# Mutating a minibinder against ribonuclease H

The target is ribonuclease H from *Zymomonas mobilis*.

Target sequence: MPDSSTQDKIVMIATDGACKGNPGFGGWGALLRYQGHEKAISGSENPTTNNRMELQAVIEALSCLKKPCQIELSTDSKYVMDGLTRWIHGWQKNGWLTAAKKPVKNADLWKQLLALTRQHDIAWKWVKGHAGHPDNERADQLASDAAIALMQQEKA

Starting binder: MTWQDIDKIMKSLGWYLNIRLNFIDSKGIKYIIMYYEKDGYTLTIRFYPKKGLIIAKLEKDKELNQ

This is the structural model for those sequences.
Amino acid sequence: MPDSSTQDKIVMIATDGACKGNPGFGGWGALLRYQGHEKAISGSENPTTNNRMELQAVIEALSCLKKPCQIELSTDSKYVMDGLTRWIHGWQKNGWLTAAKKPVKNADLWKQLLALTRQHDIAWKWVKGHAGHPDNERADQLASDAAIALMQQEKA
Amino acid sequence: MTWQDIDKIMKSLGWYLNIRLNFIDSKGIKYIIMYYEKDGYTLTIRFYPKKGLIIAKLEKDKELNQ
């Protein structure tokens, strides 16, 4: 009888971004798991950067959810984690500007992410890339495949 | 002790909770970062509910003067 725990009500999300060049052909991927169900999503963009694709993956995964959820979200992006743990509170207070009074890089995506974080109960987890985290490895493959597919489509 | 117990105390002292974020560290331990604002200061609280550990950092906000 022990499986009706809070664990069963948590949406597990793994996200990753990929980019061929900086800027270049990019892809993002996410894997969502809930109560034995799995959903894989991905997309692509050109031109873009790796950091933009890492943010986009999180935004798209959270945007899939139709109602407030409890979430454990894993990413190998130090850029996303540094933003959450070090930068975003200051950016919100100062109107999303650098010290030079220019827009913070990727402010458009950071604003979307912040709004989404207020809709859900998210526990953020950093995972080391390529270190045996199967869901994150699948998200990486989704992102990479999407970037490559866009490259091939534009070449054709 | 819960983050809500901390929040009640902070609010009674006049602090405004700006952002609360939940994390899991590399050892699987949950922690919470809370950013409080008051009178041009930011108080950052890192709270580990299971350990009862609270780490706080007070910083004066920088002004975009002018």

None of these binders has been made or assayed; all structures and binding effects are predictions.

## Tyrosine 35 to aspartate, glutamate 37 to aspartate, threonine 42 to tyrosine

This mutant is a poorer predicted binder than the starting design, which is retained. Binder position 35 loses its hydrogen bond to the backbone of target Thr85, while positions 37 and 42 give up a salt bridge and a hydrogen bond to target Lys93. These losses may outweigh new hydrogen bonds to target His89, although the binder also shifts.

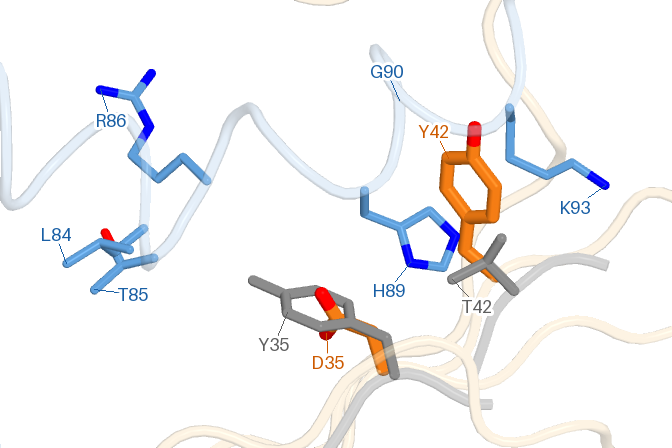
Tyrosine 35 to aspartate and threonine 42 to tyrosine, with old side chains gray, new ones orange, and target residues including Thr85, His89 and Lys93 blue. Throughout, dashed lines are the polar contacts of just the one model drawn; a bond that most other predictions lack is treated as absent in the text.

## Leucine 21 to valine, asparagine 22 to phenylalanine, phenylalanine 23 to tyrosine

The predicted effect is strongly negative, so the starting design stays. The original residues cover target Met81, Leu84 and Thr85, hydrogen-bond to Asp121 and pair with the Trp124 backbone. The mutant cannot be placed reliably on the target, leaving no contacts to show which mutation is responsible.

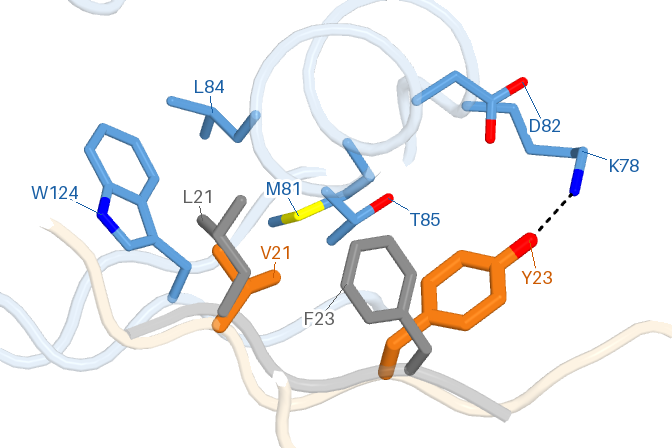
Phenylalanine 23 to tyrosine and leucine 21 to valine near target Met81, Leu84 and Trp124, with the old binder overlaid on the new pose.

## Asparagine 18 to tyrosine, leucine 21 to isoleucine, phenylalanine 23 to valine

Predicted binding hardly changes, and the mutations are dropped. Binder Ile21 still meets target Leu84, but the small Val23 only grazes target Met81, Thr85 and Trp124. Gains elsewhere may compensate: binder Tyr18 trades a hydrogen bond for packing against target His89 and Lys93, and binder Ile24 adds a backbone hydrogen bond to target Trp126.

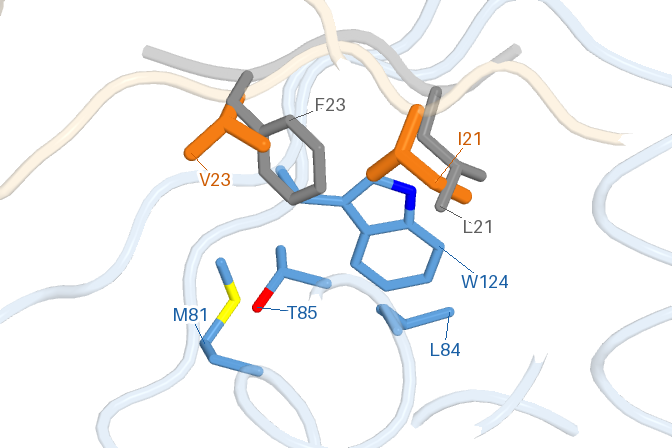
Phenylalanine 23 to valine and leucine 21 to isoleucine beside target Met81, Leu84, Thr85 and Trp124.

## Asparagine 18 to leucine, leucine 21 to phenylalanine, glutamate 37 to serine

These mutations are predicted to stabilize the complex, giving the best design so far. Where binder Leu21 touches only target Leu84, Phe21 also reaches target Ile88 and Leu114. Covering more of this hydrophobic patch is a plausible source of the gain, though no mutant isolates it. Binder position 18 exchanges a hydrogen bond to target Gln92 for packing against Lys93, and binder Ser37 replaces the salt bridge to that lysine with a hydrogen bond.

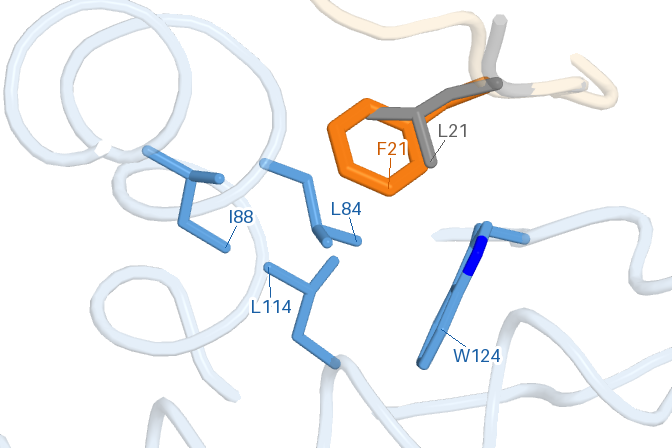
Leucine 21 to phenylalanine among target Leu84, Ile88, Leu114 and Trp124.

## Isoleucine 19 to leucine, threonine 42 to histidine, lysine 62 to glutamate

Against the best design so far, this set is computed to be neutral and is not kept. Binder Leu19 extends beyond target His89 to Ile88, Gln92 and Leu114, but position 42 loses its hydrogen bond to target Lys93, perhaps cancelling the benefit. Binder position 62 has no lasting contact either way.

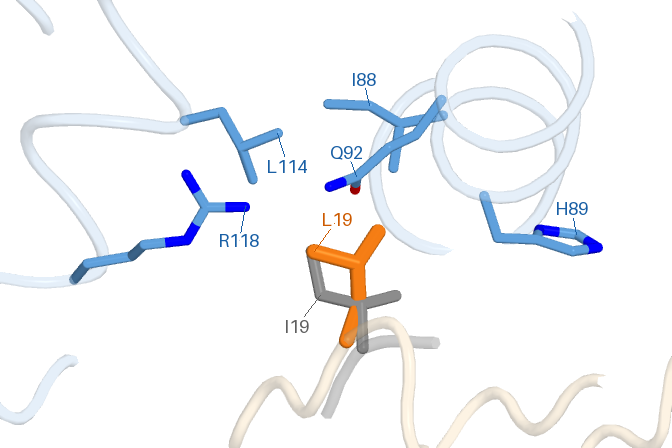
Isoleucine 19 to leucine near target Ile88, His89, Gln92 and Leu114.

## Leucine 18 to methionine, lysine 27 to aspartate, glutamate 63 to aspartate

The mutant is a better predicted binder, and all three mutations carry forward. Their own contacts do not explain why: binder Met18 lies against target Lys93 as leucine does, position 27 stays unengaged, and position 63 leaves target Ala99. The effect may be indirect, since binder Ile33, Leu64 and Asn65 gain contacts with target Thr85, His89 and Trp87, respectively.

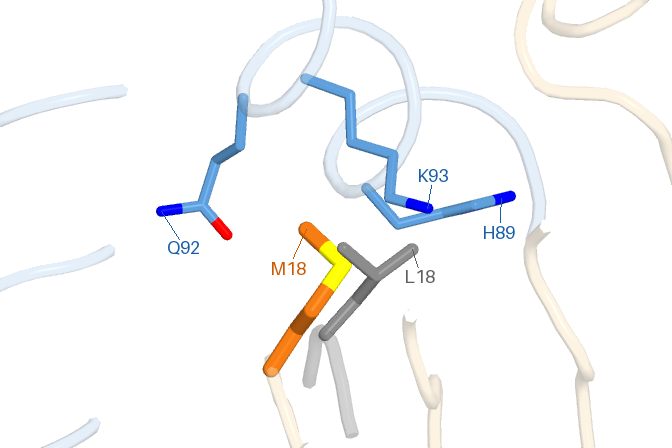
Leucine 18 to methionine beside target His89, Gln92 and Lys93.

## Methionine 18 to leucine, isoleucine 19 to leucine, serine 26 to glutamate

A slightly positive predicted effect makes this the best design so far. Binder Leu18 touches target His89 as well as Lys93, and binder Leu19 swaps the target's polar Gln92 for nonpolar Ile88, probably a better match for a hydrocarbon side chain. Binder Glu26 merely brushes target Trp126.

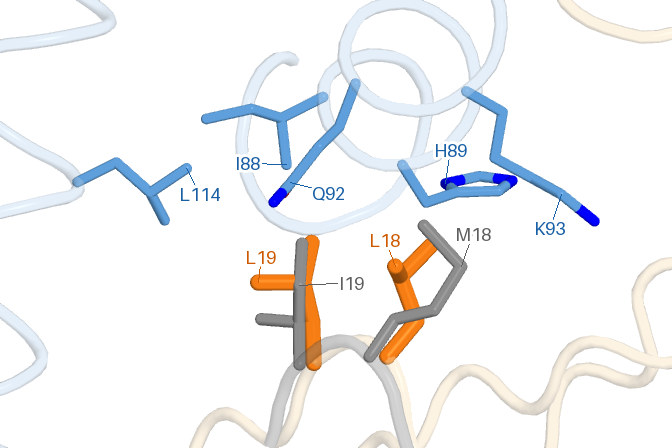
Isoleucine 19 to leucine and methionine 18 to leucine near target Ile88, His89 and Lys93.

## Asparagine 22 to valine, glutamate 26 to tyrosine, threonine 42 to serine

Computed binding is about the same, so nothing is adopted. Binder Val22 cannot make asparagine's hydrogen bond to target Asp121, but it contacts Ala123 and preserves the backbone pairing with Trp124. Binder Ser42 keeps a hydroxyl and the hydrogen bond to target Lys93, while binder Tyr26 reaches target Lys128 without evident benefit.

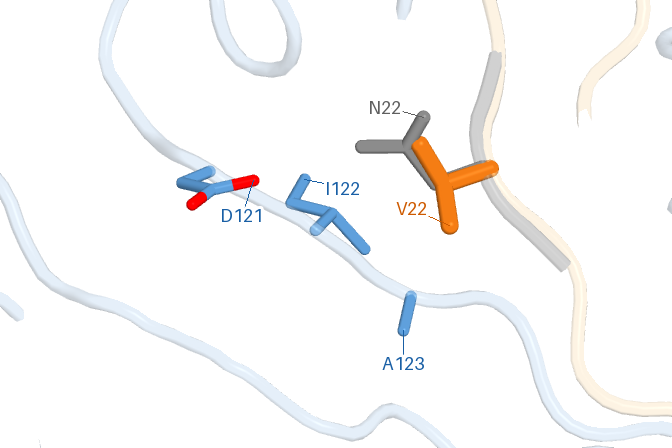
Asparagine 22 to valine alongside target Asp121, Ile122 and Ala123.

## Leucine 19 to histidine, tyrosine 35 to threonine, aspartate 61 to arginine

This combination is predicted to destabilize the complex severely and is discarded. Binder Thr35 lacks tyrosine's reach and loses the hydrogen bonds to the backbone of target Leu84 and Thr85. Binder Arg61 replaces a salt bridge to target Lys93 with a like charge, which is probably costly. Binder His19 gains a hydrogen bond to target Gln92, but brings a polar ring against the hydrophobic patch.

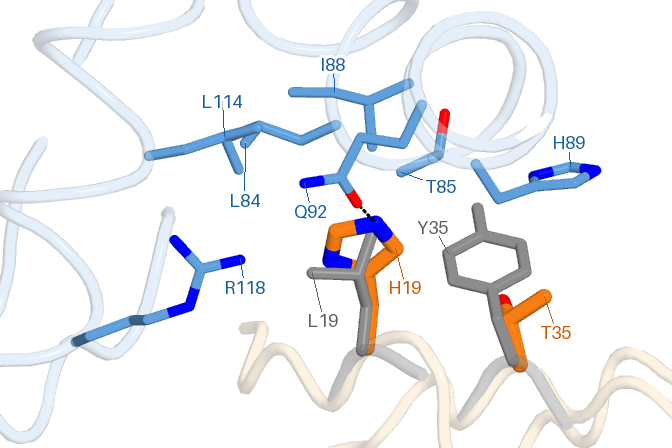
Leucine 19 to histidine and tyrosine 35 to threonine near target Leu84, Thr85, Ile88 and Gln92.

## Leucine 18 to glutamine, phenylalanine 23 to threonine, threonine 42 to tyrosine

The result is a far poorer predicted binder, which is set aside. Small, polar Thr23 on the binder scarcely reaches target Met81, Thr85 and Trp124, and binder Gln18 gives up leucine's packing. Target Lys93 also loses its hydrogen bonds from binder positions 37 and 42. Weakening several sites together may explain the size of the drop.

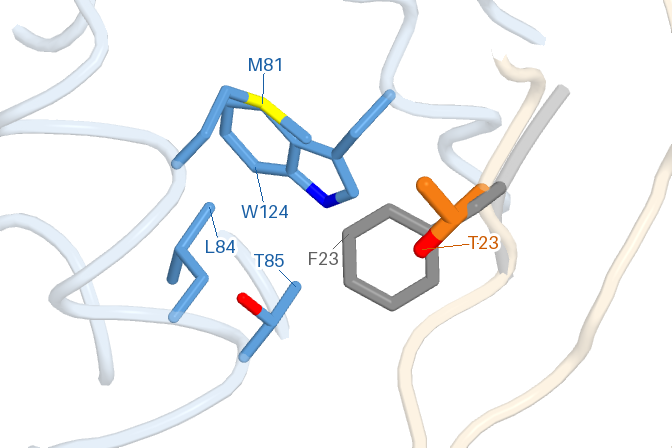
Phenylalanine 23 to threonine beside target Met81, Leu84, Thr85 and Trp124.

## Leucine 18 to methionine, tyrosine 35 to phenylalanine, lysine 62 to glutamate

The predicted effect is negligible, and the best design so far stands. Binder Phe35 loses tyrosine's hydrogen bonds yet rests against target Thr85 and His89, suggesting that the ring matters more than its hydroxyl. Binder Met18 keeps target Lys93 but not His89, and binder Glu62 makes no stable contact.

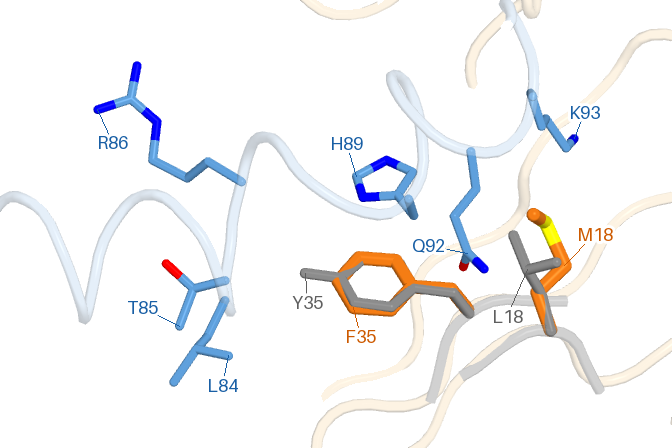
Tyrosine 35 to phenylalanine and leucine 18 to methionine near target Thr85, His89 and Lys93.

## Leucine 19 to threonine, phenylalanine 21 to isoleucine, isoleucine 33 to serine

These mutations are computed to be highly unfavorable and are rejected. All three shrink a hydrophobic binder side chain: Thr19 loses target Ile88, Ile21 retains only target Leu84, and Ser33 lets go of target Thr85. Binder Tyr35 also loses its hydrogen bonds. A new one from Thr19 to target His89 apparently cannot repay so much lost contact.

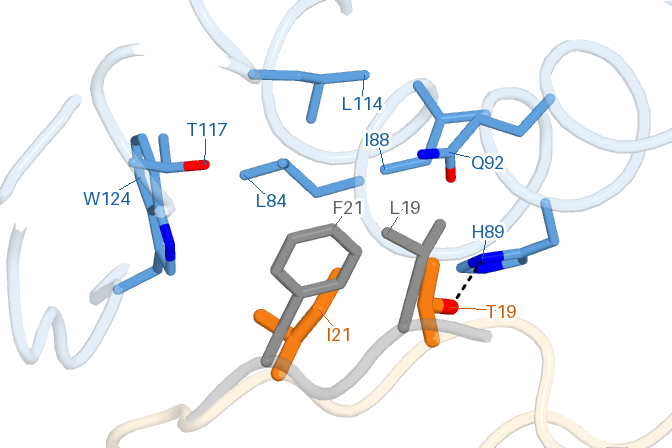
Phenylalanine 21 to isoleucine and leucine 19 to threonine among target Leu84, Ile88, His89 and Leu114.

## Phenylalanine 23 to isoleucine, serine 37 to isoleucine, aspartate 61 to tryptophan

Here the predicted effect is negative, and the mutant is dropped. Binder Ile23 keeps most of phenylalanine's partners but misses target Leu84. Target Lys93 loses its salt bridge to binder position 61 and hydrogen bonds from positions 37, 41 and 42. Nonpolar neighbors probably leave its charge poorly satisfied.

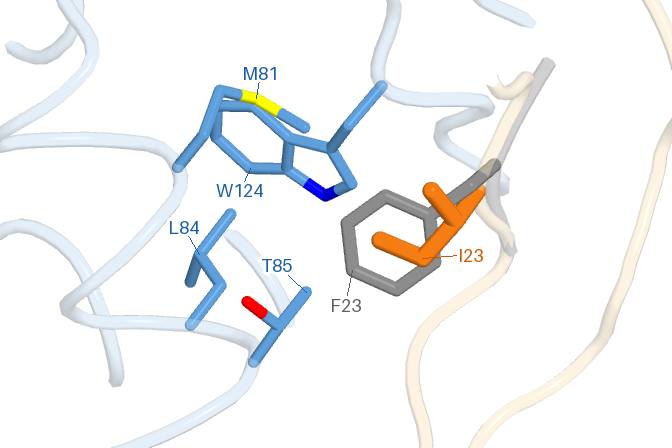
Phenylalanine 23 to isoleucine near target Met81, Leu84, Thr85 and Trp124.

## Threonine 44 to serine, leucine 64 to threonine, asparagine 65 to phenylalanine

The mutant is predicted to destabilize the complex and is not kept. Binder positions 64 and 65 leave target Trp87, His89 and Gly90 for Asn94, Leu97 and Lys101. The new contacts seem not to replace leucine's packing and asparagine's hydrogen bond to the target backbone. Binder position 44 loses only a faint touch on target His89.

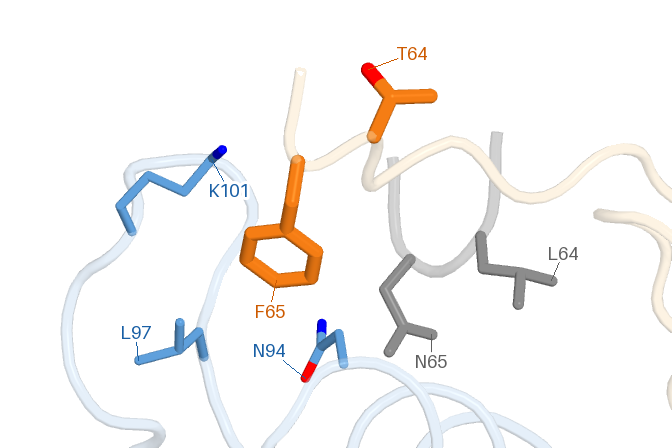
Asparagine 65 to phenylalanine and leucine 64 to threonine near target Asn94, Leu97 and Lys101, with the old binder overlaid on the new pose.

## Leucine 19 to isoleucine, tyrosine 35 to phenylalanine, threonine 42 to serine

Predicted binding is essentially unchanged, so the best design so far remains. Binder Ile19 still covers target Ile88 and His89, Phe35 keeps a ring against that histidine, and Ser42 preserves the hydrogen bond to target Lys93. Each conservative swap appears to retain the chemistry that matters.

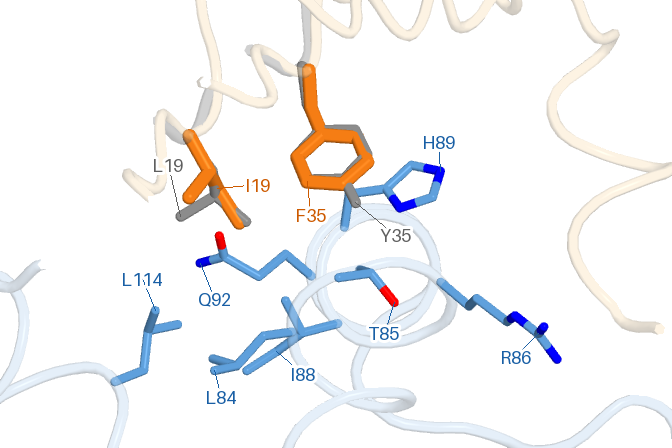
Leucine 19 to isoleucine and tyrosine 35 to phenylalanine beside target Thr85, Ile88 and His89.

## The final design and what the target favors

The best design overall: MTWQDIDKIMKSLGWYLLLRFNFIDEDGIKYIIMYYSKDGYTLTIRFYPKKGLIIAKLEKDKDLNQ

It is a far better predicted binder than the start, with a confidently modelled interface. Its new residues are Leu18, Leu19, Phe21, Glu26, Asp27, Ser37 and Asp63.

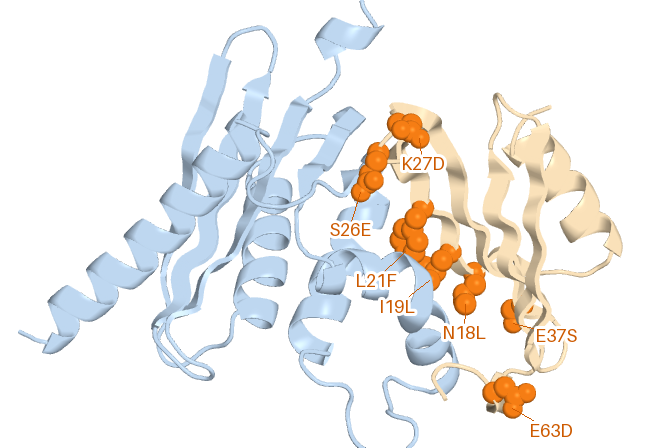
The final complex, with the target pale blue, the binder pale orange, and side chains that differ from the start as orange spheres.

The predictions favor a binder strand that pairs with the backbone of target Trp124 through positions 22 and 24, while laying hydrophobic side chains over target Met81, Leu84, Ile88 and Leu114. On the binder, that means leucine or isoleucine at 19 and phenylalanine at 21 and 23, although valine at 23 is tolerated in one combination. They also favor leucine or methionine at binder position 18, an aromatic ring at 35 against target His89, and keeping binder Ile33, Leu64 and Asn65. Around target Lys93, they prefer small hydroxyl side chains at binder positions 37 and 42 and an aspartate at 61.

Because the mutations come in groups, these assignments are inferences. The patterns to avoid are polar residues facing the hydrophobic patch, a short side chain at binder position 35, and stripping target Lys93 of several polar partners or setting a positive charge beside it.